Reshaping a minibinder for a nematode PX domain

The starting design is an 89-residue helical minibinder that lays its second helix across the target, with its third helix resting against a neighboring loop. The target is a PX domain-containing protein from Rhabditida, possibly just one domain of it. Nothing here has been measured: the structures and the effects of every swap are computer predictions.

Target sequence: MALLKMDDMMPHLERNSIISIPSYRTNEAANYACYKIQINLDSYTWTVERRYSEFVAFDVKRFPDRKKSFLPPKKYVRNMDPEFLTERRLELEKYIRTVMELELWLQKKNLNSQLPKLLARFLDFHQYVSSFTLTLSIHLFMEYEMLIKELKLIE

Starting binder: SKARALLKLLKLLEESTNVKLISDLYIAHPFIKDNDDIEDQIEIIKNAIDNVKDYIKKDDDEENQKEYKKVLKELEEIYEELKEELEEQ

A model of the two together, with the target as the first chain:
Amino acid sequence: MALLKMDDMMPHLERNSIISIPSYRTNEAANYACYKIQINLDSYTWTVERRYSEFVAFDVKRFPDRKKSFLPPKKYVRNMDPEFLTERRLELEKYIRTVMELELWLQKKNLNSQLPKLLARFLDFHQYVSSFTLTLSIHLFMEYEMLIKELKLIE
Amino acid sequence: SKARALLKLLKLLEESTNVKLISDLYIAHPFIKDNDDIEDQIEIIKNAIDNVKDYIKKDDDEENQKEYKKVLKELEEIYEELKEELEEQ
């Protein structure tokens, strides 16, 4: 499925098209939002819901030495403002896409063998670990090459 | 400019073998590329600078120190270029 789309559209791009966060839902009684992460990888399509605090837990576990996180900052929003939640959704989407690309890049440099497992658990890939590594590597490699080409075309 | 900053970040990424630096620079790049607000771009670079300064404080390895200091200098140059661009707006 994904290979056919990449054939026709060179889809692109500067962006990882494997992961998106198309929506969120709220539990106003408990005053939190769950972000719906959608993964499209070859013939596999699934969703996983994650709260902001789960992104924080992932970030701390993945980057334990970092003084300043690149995760969008925690904000105390009592009424679950839709504009805020939309902005956070887009920033979390960018964050998780970039982390996936980083994992591929580190694997190519042979610098970390544990990172696909942590990311795979966060994205609920645990049932497809062997498929995950190969397929993800192919898709992220293609997106990395497009990024490099685009930067060179800018200057 | 933003394009110049992005090219400097890419060059630093390709030259580095330090996982902490790679992780910070790789993540910072798309947050700058996809953000047209120059004040946000400056904040992202400042966070990367703060991280590298912290690595310099905590990591005694001489080879790592050489790389951290080189990268810090380049990040500070990017920071100053963005600040100048902001003042021209």

Along binder helix 2, Val19, Ile22, Tyr26 and Ile27 cover a largely hydrophobic target patch that includes Phe63, Phe70, Leu102, Trp105 and Leu106. Beside it, binder Lys20 and Asp24 form salt bridges with target Asp65 and Arg66. Each round makes swaps in the best binder so far, the incumbent, and is judged against it.

Round 1 pairs I27F in helix 2 with I44A in helix 3. Binder Ile27 touches target Phe63, Phe70 and Thr98, and Ile44 leans on the same Phe70. Predicted affinity is much higher, and the variant becomes the incumbent. Phe27 keeps the old partners and adds target Arg66, Tyr95 and Val99, while Ala44 only grazes Phe70. The ring probably fills the hydrophobic hollow better, perhaps with alanine making room, though the two effects are not separated.

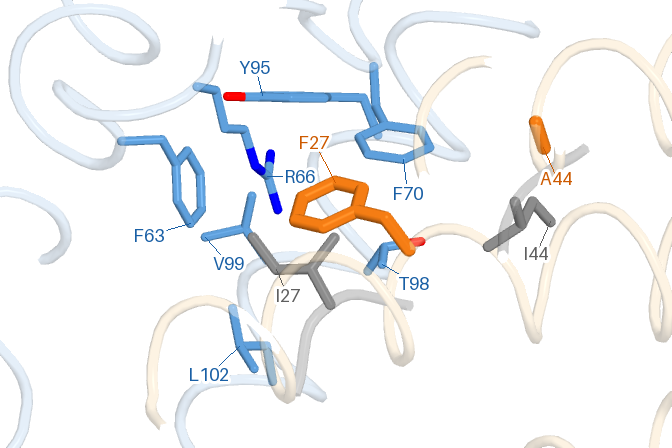
I27F and I44A near target Phe63, Phe70 and Tyr95, with old side chains gray, new ones orange and target residues blue. Only one of the repeated predictions is pictured each time, with dashes for its possible hydrogen bonds; some don't hold up in repeat predictions, and the text doesn't count them.

Round 2 tries E14Y and N47Y. Glu14, in binder helix 1, lies against target Trp105 and makes a backbone hydrogen bond to Lys109; Asn47, in helix 3, touches target Lys68 and Phe70. The pair is expected to reduce affinity sharply. The binder cannot be placed reliably, so there are no contacts to explain why.

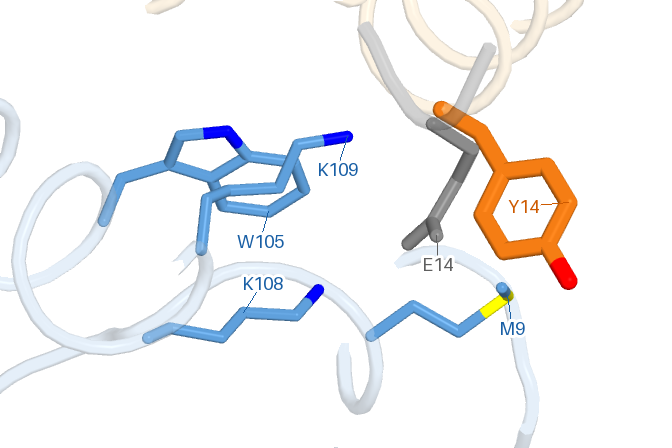
E14Y, overlaid on the earlier pose, near target Trp105 and Lys109.

Round 3 makes S23L and Y26K in helix 2. Binder Ser23 sits against target Phe63 and Leu102, with a backbone hydrogen bond to Arg66, while Tyr26 covers target Glu101, Leu102 and Trp105. These swaps are predicted to be very damaging, and no dependable pose emerges. Leucine may crowd a tight spot, or lysine may bring charge too close to hydrophobic surface.

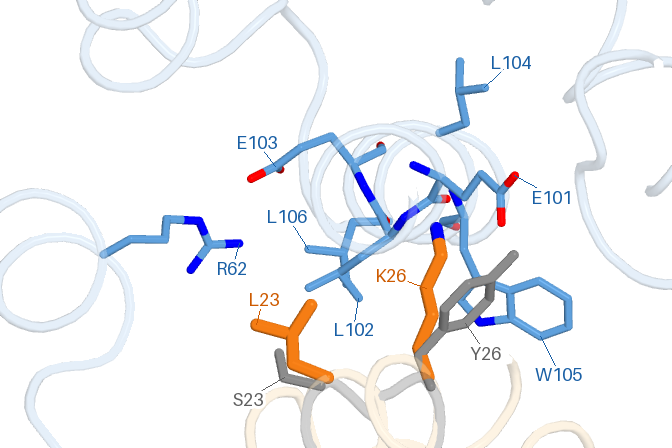
S23L and Y26K, overlaid on the earlier pose, near target Glu101, Leu102 and Trp105.

Round 4 combines L7I and S16K. Binder Leu7, in helix 1, has no lasting target contact, and Ser16, in the following loop, makes a backbone hydrogen bond to target Lys109. By the score, the variant is far inferior. Its placement is uncertain, and the cause is unclear.

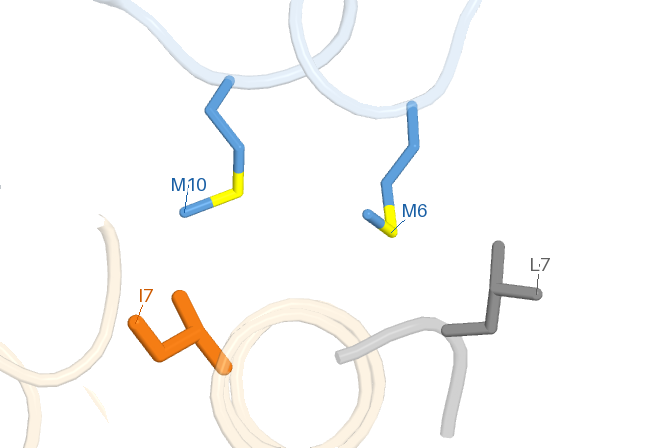
L7I, overlaid on the earlier pose, near target Met6 and Met10.

Round 5 brings V19I and N47D. Binder Val19 rests on target Leu106 and Leu111, and Asn47 on target Lys68 and Phe70. Predicted affinity is much lower, with no trustworthy binding mode. Both swaps look mild, and either the extra bulk or the new charge could be responsible.

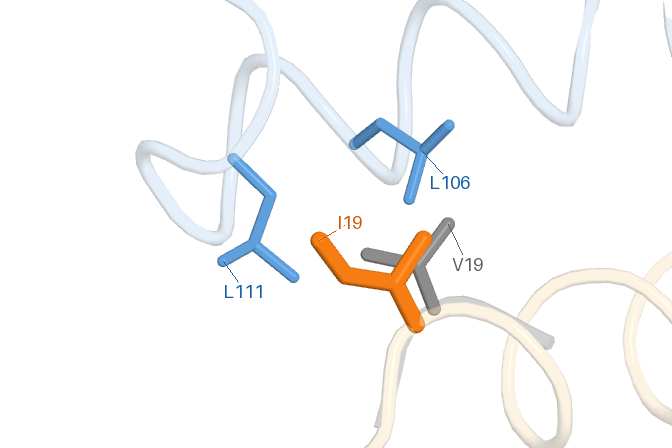
V19I, overlaid on the earlier pose, near target Leu106 and Leu111.

Round 6 tests Y26V alone, replacing the ring that lies over target Glu101, Leu102 and Trp105. This is expected to hurt a great deal. Valine reaches the same residues, but the binder shifts: its Ser23 and Asp24 lose their bonds to target Arg66, and its Phe27 leaves target Phe63. In this setting, the smaller side chain may give too little support to hold the pose.

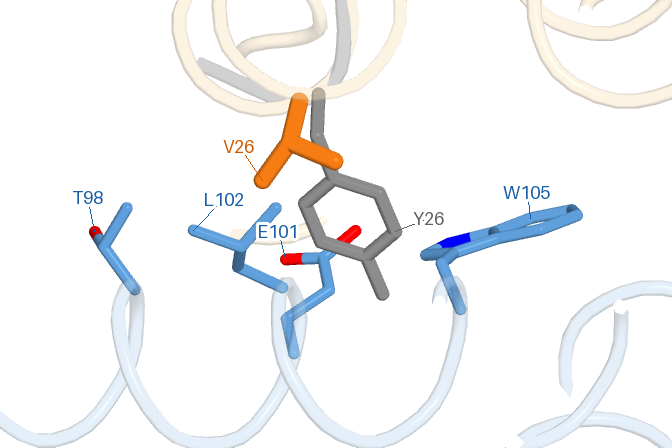
Y26V near target Glu101, Leu102 and Trp105, with the old binder overlaid on the new pose.

Round 7 joins L10H to Y26V. Binder Leu10, in helix 1, has no consistent partner, while Tyr26 still covers target Glu101, Leu102 and Trp105. Together the swaps are expected to enhance affinity, and both enter the incumbent. Val26 keeps the tyrosine's partners, and His10 now lies against target Trp105. Since Y26V alone fares badly, histidine makes the difference, plausibly by covering tryptophan surface that valine cannot reach. A swap's value can depend on its neighbors.

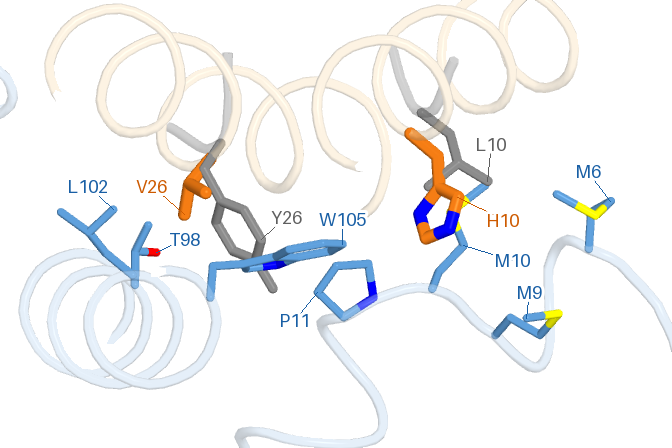
L10H and Y26V near target Met10, Leu102 and Trp105.

Round 8 introduces V26E and K33R in helix 2. Binder Val26 meets target Glu101, Leu102 and Trp105, whereas Lys33 has no stable contact. The result is far inferior by the score and has no reliable pose. A carboxylate beside target Glu101 and its hydrophobic neighbors is a likely problem, although the arginine may contribute.

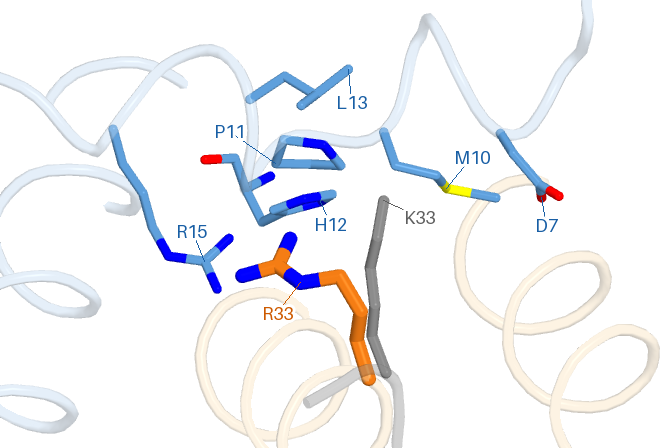
K33R, overlaid on the earlier pose, near target Asp7, His12 and Arg15.

Round 9 makes L13F and N47L. Leu13, in binder helix 1, touches target Trp105 and has a backbone hydrogen bond to Lys109; Asn47 lies against target Lys68. The combination is predicted to be highly damaging. With the complex left uncertain, neither swap can be singled out.

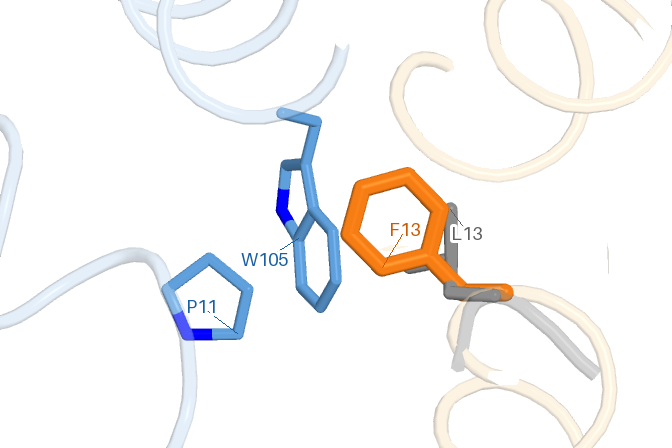
L13F, overlaid on the earlier pose, near target Pro11 and Trp105.

Round 10 tries K20E and Y55V. Binder Lys20 forms a salt bridge with target Asp65, and Tyr55, in helix 3, just brushes target Asp65 and Arg66. Predicted affinity is lower. Glu20 pairs with target Arg66 instead, the pose moves, and binder Asp50 and Asn51 let go of target Lys68. The reversed charge may pull the binder out of register with this loop, though losing the tyrosine could also matter.

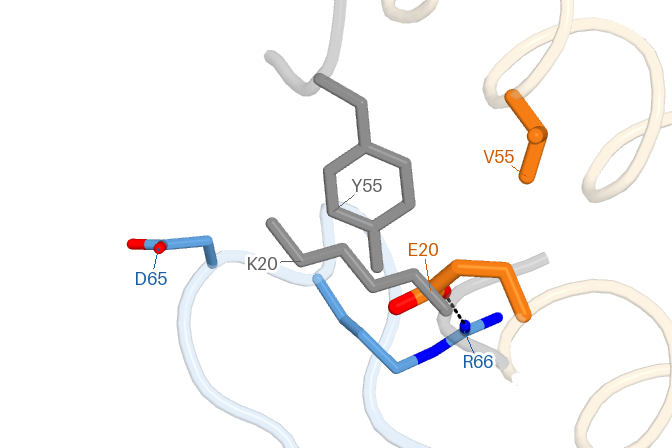
K20E and Y55V near target Asp65 and Arg66.

Round 11 is the single swap P30S, where a proline in binder helix 2 rests on target Thr98. It is predicted to be advantageous and is carried forward. Serine keeps that contact and adds a hydrogen bond to it. Binder Phe31 also gains target Phe70 and Thr98, although binder Lys20 loses its salt bridge. The benefit may come from the new bond or from removing proline, which lacks the backbone NH that a regular helix uses.

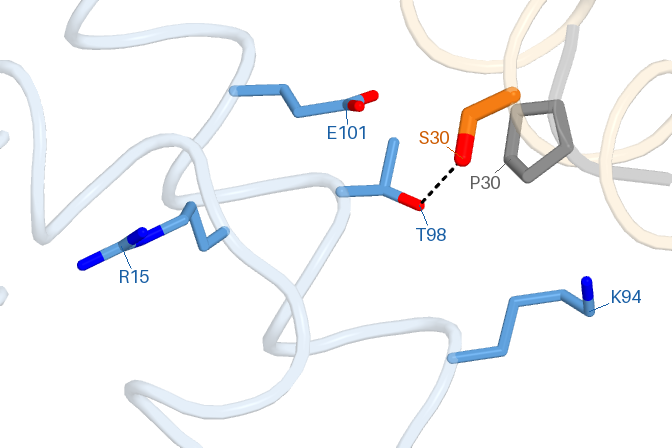
P30S near target Lys94, Thr98 and Glu101.

Round 12 tests D24E, lengthening the acid paired with target Arg66. Predicted affinity is essentially unchanged, so the incumbent stays. Glutamate makes the same salt bridge, suggesting that charge matters more here than reach.

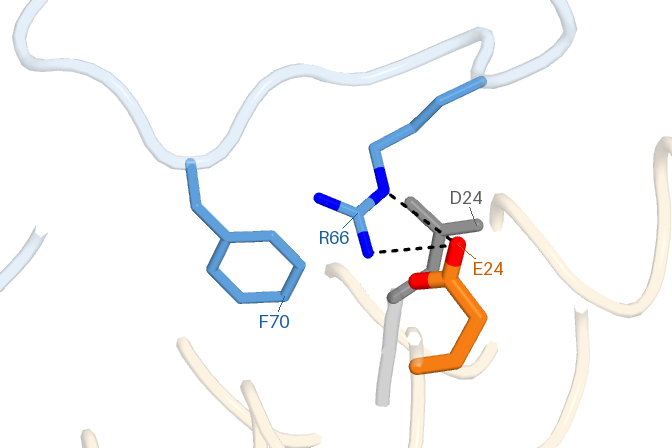
D24E near target Arg66 and Phe70.

Round 13 combines S16R and S30M. Binder Ser16 has its backbone bond to target Lys109, and Ser30 its hydrogen bond to target Thr98. The swaps are predicted to be tolerated, without a gain, and are not kept. Arg16 preserves the backbone bond, while Met30 touches target Thr98 and Glu101 with no hydrogen bond. This hints that removing proline matters more than adding a hydroxyl.

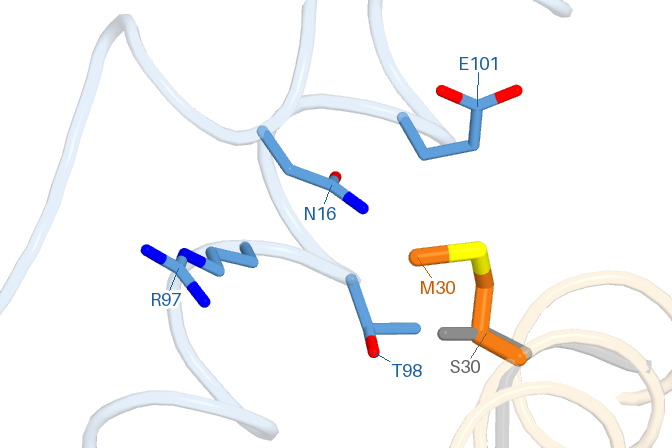
S30M near target Arg97, Thr98 and Glu101.

Round 14 makes F27M, at the ring nestled among target Phe63, Arg66, Phe70, Tyr95, Thr98 and Val99. The swap is expected to reduce affinity. Methionine misses Arg66 and Tyr95, and binder Val19 slips off target Leu106. A flexible chain apparently fills this hollow less well than a broad ring.

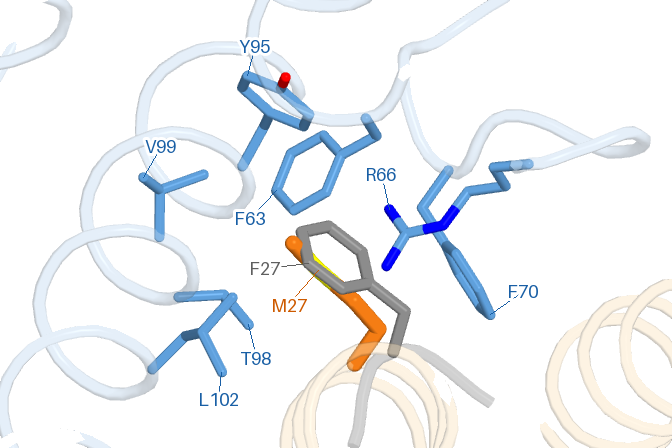
F27M near target Phe63, Phe70, Tyr95 and Val99.

Round 15 pairs F31L with D34A in helix 2. Binder Phe31 touches target Phe70, Lys94 and Thr98, and Asp34 has a backbone hydrogen bond to that lysine. By the score it is about level, leaving the incumbent in place. Leu31 retains only target Phe70, but binder Ala34 rests on target Lys94 and binder Asn35 hydrogen-bonds to it, which may offset the loss.

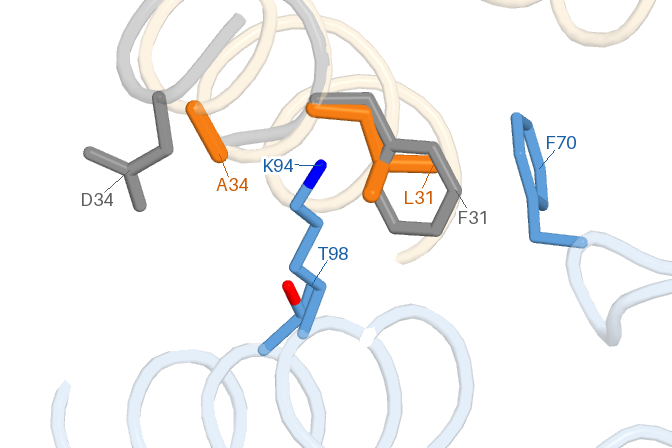
F31L and D34A near target Phe70, Lys94 and Thr98, with the old binder overlaid on the new pose.

Round 16 tries S23N and S30N. Binder Ser23 contacts target Phe63, Leu102 and Arg66, and Ser30 bonds to target Thr98. The pair is expected neither to help nor to hurt appreciably, and is not adopted. Asn23 reproduces the serine's contacts, and Asn30 hydrogen-bonds to both target Thr98 and Glu101. Both sites seem to accept a somewhat larger polar group.

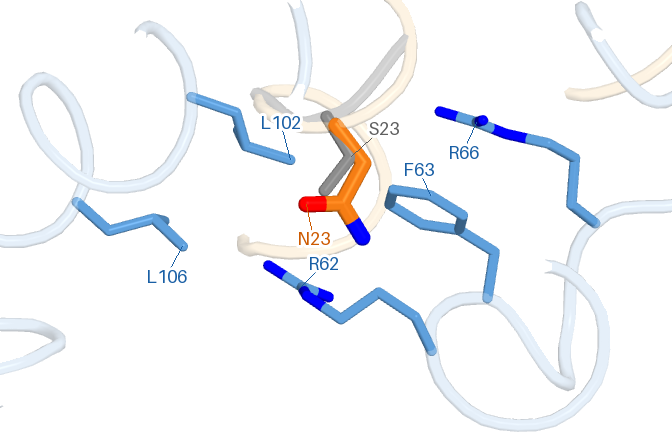
S23N near target Phe63, Arg66 and Leu102.

The best design overall is the incumbent from round 11, carrying L10H, Y26V, I27F, P30S and I44A. Its predicted affinity is much higher than the starting design's, and its interface is modelled with confidence.

Final binder: SKARALLKLHKLLEESTNVKLISDLVFAHSFIKDNDDIEDQIEAIKNAIDNVKDYIKKDDDEENQKEYKKVLKELEEIYEELKEELEEQ

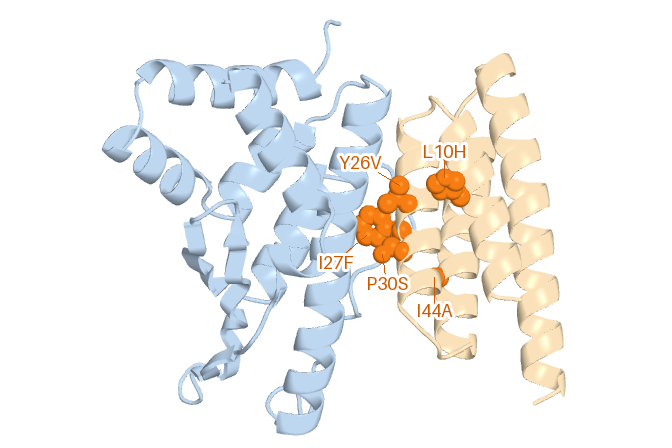
The final complex, with the target pale blue, the binder pale orange and side chains that differ from the start as orange spheres.

For this target, the predictions favor a binder whose helix 2 carries the interface. That means an aromatic ring at 27 in the hollow around target Phe63, Phe70 and Tyr95, accompanied here by alanine at 44, and aliphatic side chains at 19 and 22. Valine at 26 is favored when histidine at 10 joins it against target Trp105. Binder position 23 suits a compact polar residue, 24 takes either acid to meet target Arg66, and 30 prefers serine to proline while tolerating asparagine or methionine. Helix 3 holds the target's Lys67 to Phe70 loop through polar residues such as Asn47 and Asn51.

The predictions argue against giving up the ring at 27 or shrinking 26 on its own. Charge at 26, leucine at 23, charge reversal at 20 and replacements for Asn47 also look risky, although each appears only alongside another swap that may share the blame.